# A nanobody against a type VI secretion lipoprotein

The starting design is a nanobody (VHH) that meets its target, a VC_A0113-family type VI secretion lipoprotein from Methylococcaceae, with all three CDR loops and part of its framework. All structures and binding effects described here come from computation rather than experiment.

Target sequence, possibly one domain of the protein: MKRSRFVPVLSFVLLQACGSAPPAPPAPVPEPPTVVNLKISSAANLNADAIGAGAPVMLRIYQLRETSAFNSADFFSLFDKDQATLSAEMARKQELLIKPNDHLSLSLQLEPDIKTLGIFAAFRLLDNAQWRAMLPVTAHQTQTAEIKLQGNTVRVEPLQPGINKP

Starting nanobody: EVQLQASGGGLVQPGGSLRLSCAASGITSGYTRRSWYRQAPGKQREVVATILGRGFTYYQDSVEGRFTISRDMAKNTVYLQMNSLKPEDTAVYFCNADAISEPVVEYWGQGTQVTVSS

Numbering runs sequentially along each chain, not by an antibody scheme. In CDR1, T32 rests on the target's helical F76, while R33 lies against target R124 and hydrogen-bonds to the backbone of A122. In CDR2, L52 meets target F79, and F56 and Y58 cover a patch around target M58 and L97. CDR3 runs along the target's R124–D127 loop, with D98 and E106 forming salt bridges to R124. Framework residues Y37 and W108 touch the target's D49–I51 loop.

Each variant is compared with its parent, the best design up to that point.

## E102R

E102R in CDR3 leaves predicted affinity about the same. The original glutamate sits near another negative charge, target D127, whereas arginine removes that pairing and lies against L126 and D127. A few contacts appear elsewhere, but binder R33 loses its hydrogen bond to target A122, so gains and losses may cancel. The mutation is not kept.

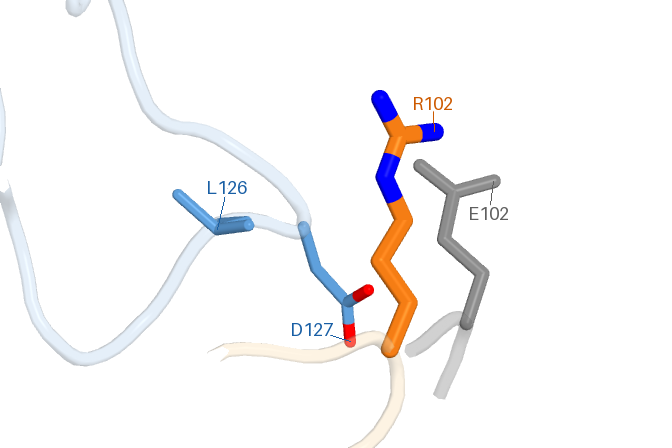
E102R beside target L126 and D127, with the old side chain gray, the new one orange and target residues blue. These views use one predicted model apiece and draw its polar contacts as dashes; only those that persist from model to model count as bonds in the text.

## R33Q

With R33Q in CDR1, predicted affinity decreases sharply. Arginine reaches the backbone of target A122 and lies along R124, but the glutamine variant cannot be placed reliably on the target. Glutamine can also donate hydrogen bonds, so its shorter reach may be the problem.

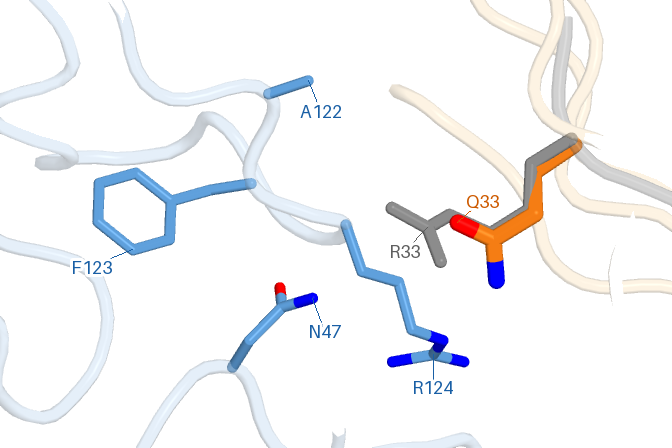
R33Q laid onto the parent's pose, near target N47, A122, F123 and R124.

## T32L

T32L, also in CDR1, is level with the parent by the score. Threonine touches target F76, while the larger leucine finds no consistent partner, and nearby contacts shuffle in both directions. The threonine's contact therefore seems dispensable, and the parent stays unchanged.

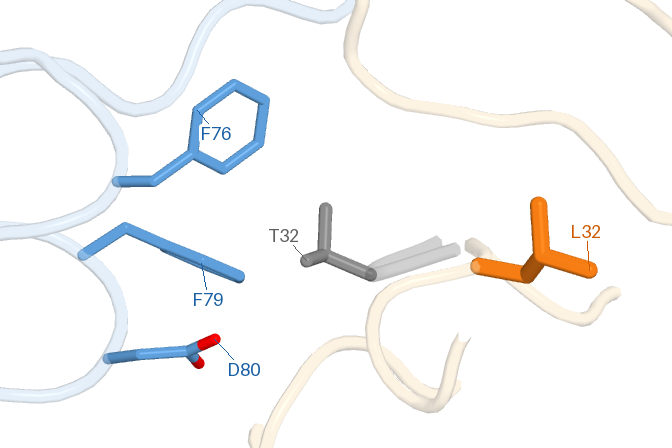
T32L with target F76, F79 and D80.

## V104M

Predicted affinity increases with V104M in CDR3. Valine and methionine both lie against target L125, so no new partner explains the gain. The longer, more flexible methionine may simply fit that hydrophobic side chain more closely. This variant becomes the parent.

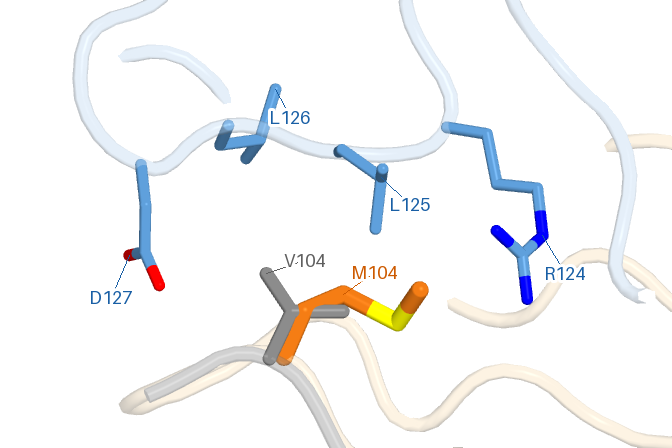
V104M alongside target R124, L125, L126 and D127.

## F56M

F56M in CDR2 is far inferior by the score. In the current parent, the phenylalanine ring covers target M58, L96 and L97, a hydrophobic patch on the strands. With methionine, the predicted binding arrangement becomes uncertain. A flexible chain, though still hydrophobic, probably cannot replace the broad face of the ring.

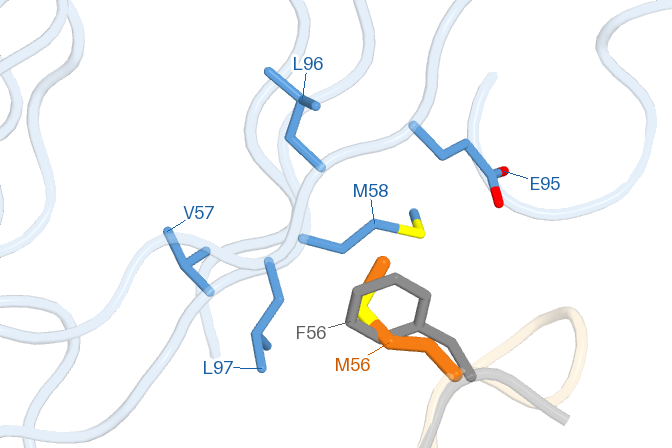
F56M superimposed on the parent's pose, with target V57, M58, E95, L96 and L97.

## S101D

S101D in CDR3 brings a large decrease in predicted affinity. The serine only grazes target F76, yet replacing it leaves no trustworthy model of the complex. Aspartate adds bulk and a negative charge near target F76 and L126, hydrophobic neighbors that would offer a charge little compensation for lost water.

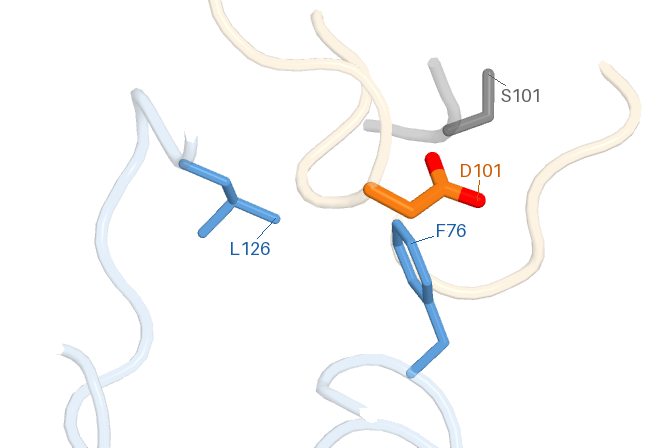
S101D placed on the parent's pose, near target F76 and L126.

## Y31R

For Y31R in CDR1, predicted affinity is essentially unchanged. Tyrosine makes only glancing contact with target F79 and D80. Arginine settles against F76 instead, but brings its positive charge near target K81, and binder I100 loses touch with target L126. These effects may offset each other, and tyrosine is retained.

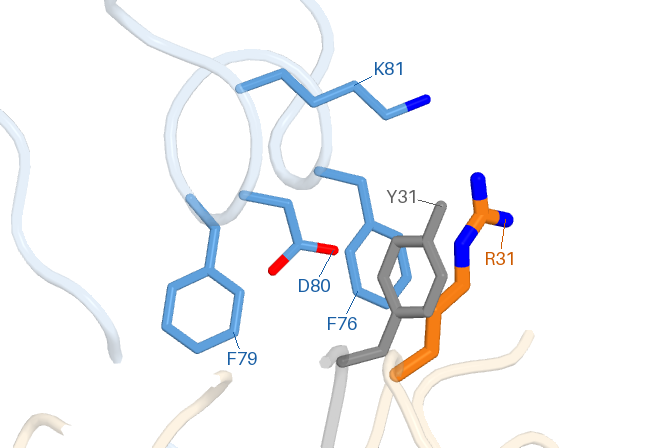
Y31R with target F76, F79, D80 and K81.

## R33S

R33S is much inferior to the parent by the score. As with glutamine, the nanobody no longer has a well-defined position on the target. Serine is presumably too short to reproduce either the arginine's hydrogen bond to target A122 or its contact along R124.

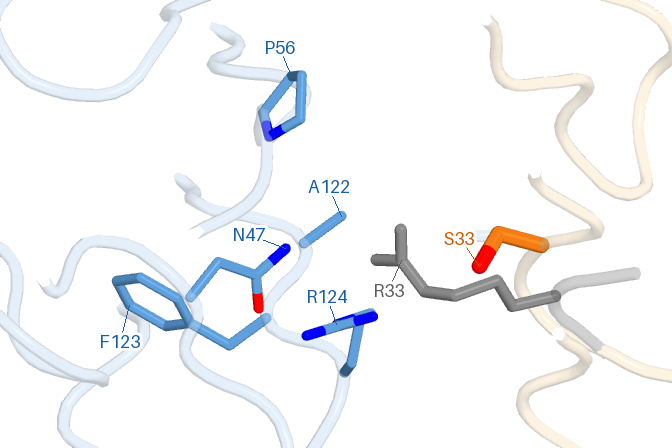
R33S among target N47, P56, A122, F123 and R124.

## G53W

Predicted affinity decreases with G53W in CDR2. Glycine scarcely meets target F79, whereas tryptophan contacts M58, F79 and A122. Binder R54 also gains a salt bridge to target E95, and binder Y37 shifts its hydrogen bond from the target's A50 backbone to D49.

However, binder R33 loses its bond to target A122, and framework R45 loses a contact with target I51. The large ring may displace its neighbors or strain a loop that needs glycine's flexibility. Added contact does not guarantee a better design, and glycine stays.

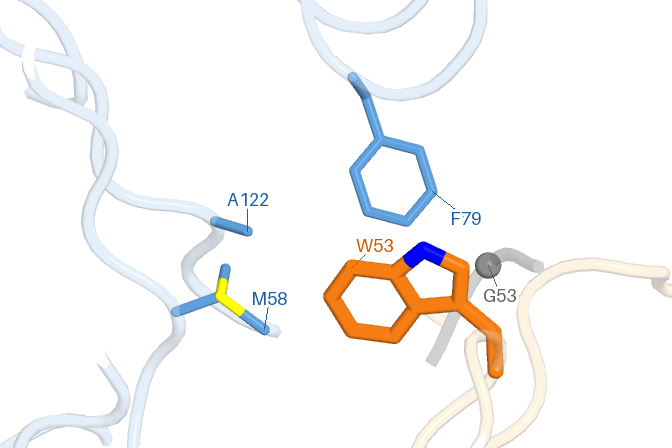
G53W next to target M58, F79 and A122.

## F56I

F56I causes a steep decrease in predicted affinity. The ring's contacts with target M58, L96 and L97 give way to a complex that cannot be modelled with confidence. Isoleucine is strongly hydrophobic but short and branched, which again suggests that shape matters on this patch.

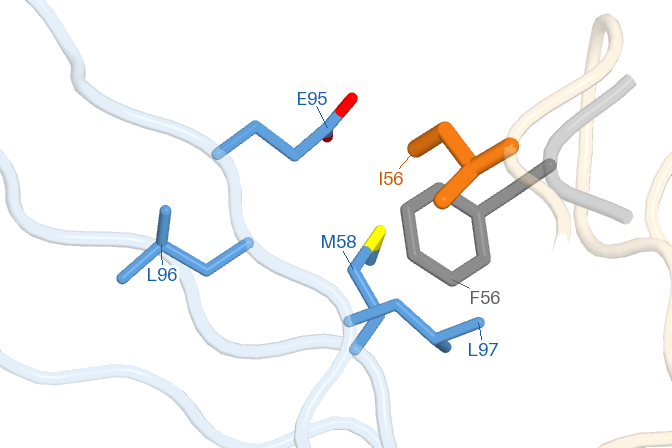
F56I facing target M58, E95, L96 and L97.

## Y31F

Y31F is inferior by the score, and by a wide margin. Removing just the hydroxyl leaves the binding arrangement unresolved, which tyrosine's faint contacts with target F79 and D80 do not explain. Since arginine is tolerated, this position may need a polar tip near D80, though that is a tentative reading.

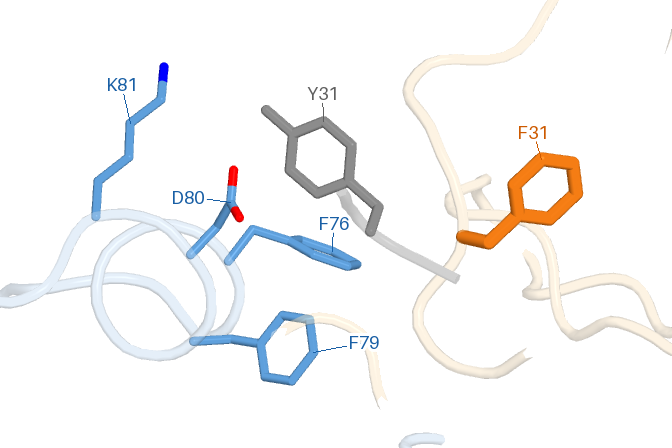
Y31F overlaid on the parent's pose, with target F76, F79, D80 and K81.

## F56P

With F56P, predicted affinity again decreases greatly. No dependable placement emerges once the phenylalanine is gone from target M58, L96 and L97. Proline offers little surface to cover them, and its constrained backbone may also distort CDR2.

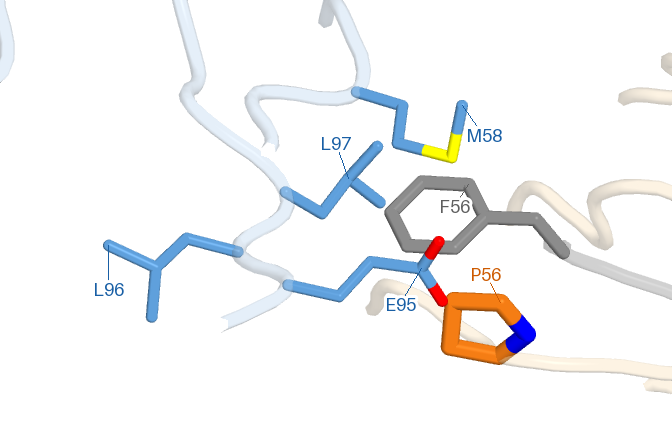
F56P near target M58, E95, L96 and L97.

## F56W

F56W is inferior by the score, though less severely than the other replacements here. Tryptophan keeps the contacts with target M58, L96 and L97 and adds a hydrogen bond to E95. Elsewhere, binder R33 loses its bond to target A122 and binder R45 leaves target I51. An aromatic face seems to preserve the docking, but the larger ring may nudge the nanobody out of register. Phenylalanine remains.

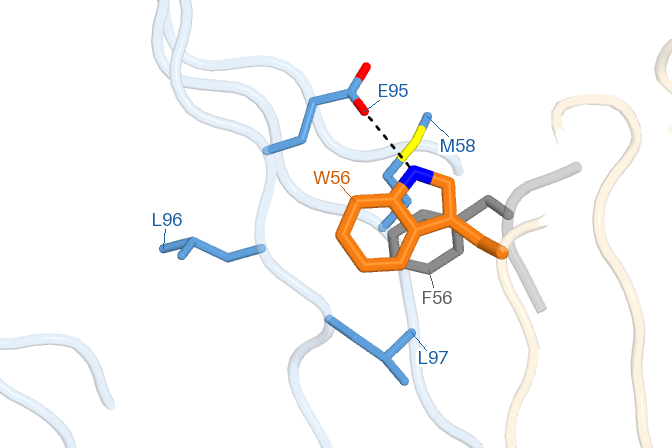
F56W against target M58, E95, L96 and L97.

## R33Y

Predicted affinity increases with R33Y. Tyrosine keeps both of arginine's interactions, with the target's A122 backbone and with R124, and adds a hydrogen bond to target N47. It appears to supply the reach that glutamine and serine lack, without putting a positive charge beside R124.

The surrounding interface adjusts too. Binder F56 gains contact with target V57, binder I100 meets R124, and binder Y37 trades its hydrogen bond to target A50 for one to D49. The binder's R45 contact with I51 and its E106 salt bridge to R124 are lost. R33Y joins V104M in the new parent.

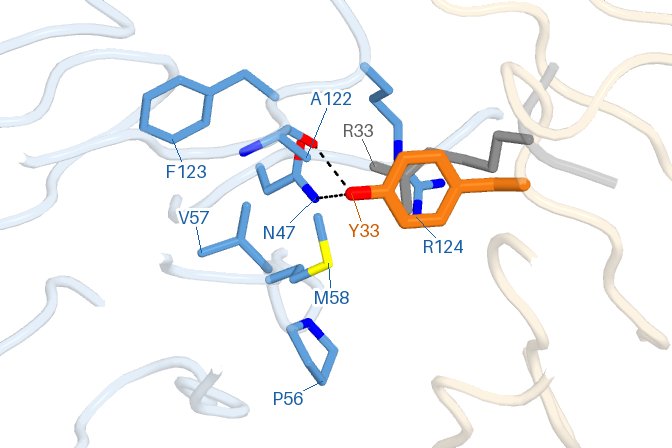
R33Y surrounded by target N47, P56, V57, M58, A122, F123 and R124.

## M104F

M104F proves far inferior by the score. Methionine now lies against both R124 and L125 of the target, but phenylalanine yields no convincing complex. Because valine and methionine are both accommodated, the wide, rigid ring is probably a poor fit for this space. Methionine is kept.

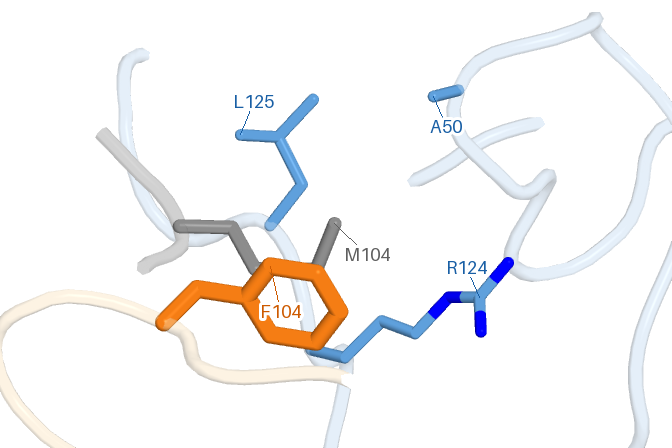
M104F with target A50, R124 and L125.

## S101G

S101G is superior by the score. In this parent, the backbone at position 101 hydrogen-bonds to the backbones of target R124 and L126, and glycine preserves those bonds. The contacts alone do not explain the gain, but removing the side chain may let CDR3 hold this close approach with less strain. That would also fit the earlier penalty for the larger aspartate. The mutation is carried forward.

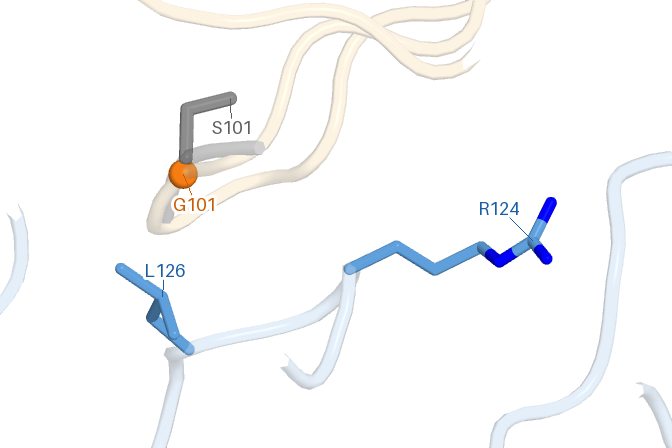
S101G beside target R124 and L126.

## Y33G

Y33G produces a major decrease in predicted affinity. Glycine has no side chain to bond with target N47 and A122 or to lie against R124, and the nanobody's placement becomes unreliable. Like glutamine and serine, it probably leaves this site underfilled, so tyrosine stays.

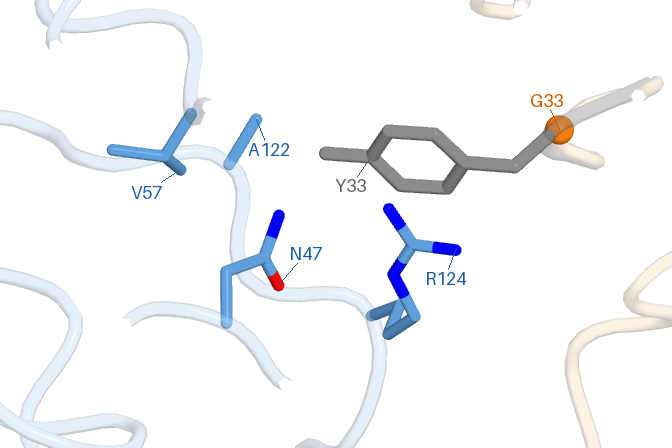
Y33G mapped onto the parent's pose, near target N47, V57, A122 and R124.

## The final design

The best design overall is R33Y/S101G/V104M. It is far superior to the start by the score, and its interface is predicted with confidence.

Final nanobody: EVQLQASGGGLVQPGGSLRLSCAASGITSGYTYRSWYRQAPGKQREVVATILGRGFTYYQDSVEGRFTISRDMAKNTVYLQMNSLKPEDTAVYFCNADAIGEPMVEYWGQGTQVTVSS

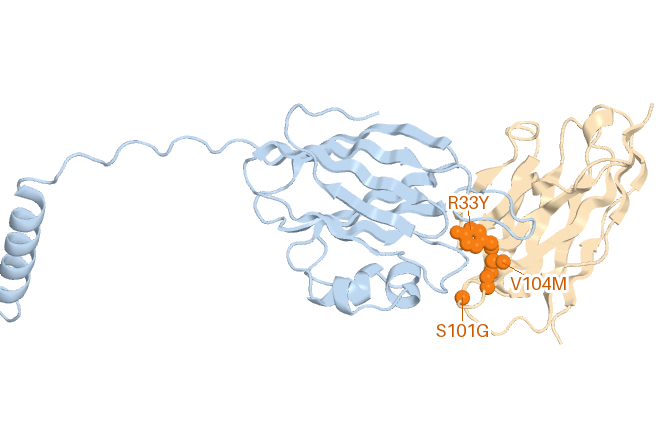
The whole final complex, with the target pale blue, the binder pale orange and the side chains that differ from the start as orange spheres.

## What this target wants from a binder

The predictions favor a binder built around the target's A122–L126 loop. Binder position 33 needs a large side chain with a hydrogen-bonding tip, preferably tyrosine, which links target N47, A122 and R124. Glycine is favored at 101, where the two backbones pair, and methionine at 104, against target R124 and L125. In the final model, binder D98 also forms a salt bridge with R124, and I100 spans target F75, F76, R124 and L126, although neither position is varied here.

On the target's strands, the predictions favor phenylalanine at binder position 56, over V57, M58 and L97, with Y58 alongside. By the target's helix, position 31 seems to need a polar tip, and its tyrosine hydrogen-bonds to D80 in the final model. Framework Y37 and W108 complete the interface at target D49–I51.

The predictions argue against shorter side chains at binder position 33, non-aromatic residues or tryptophan at 56, tryptophan at 53, aspartate at 101, and phenylalanine at 31 or 104. Leucine at 32 and arginine at 31 or 102 are tolerated but bring no predicted benefit.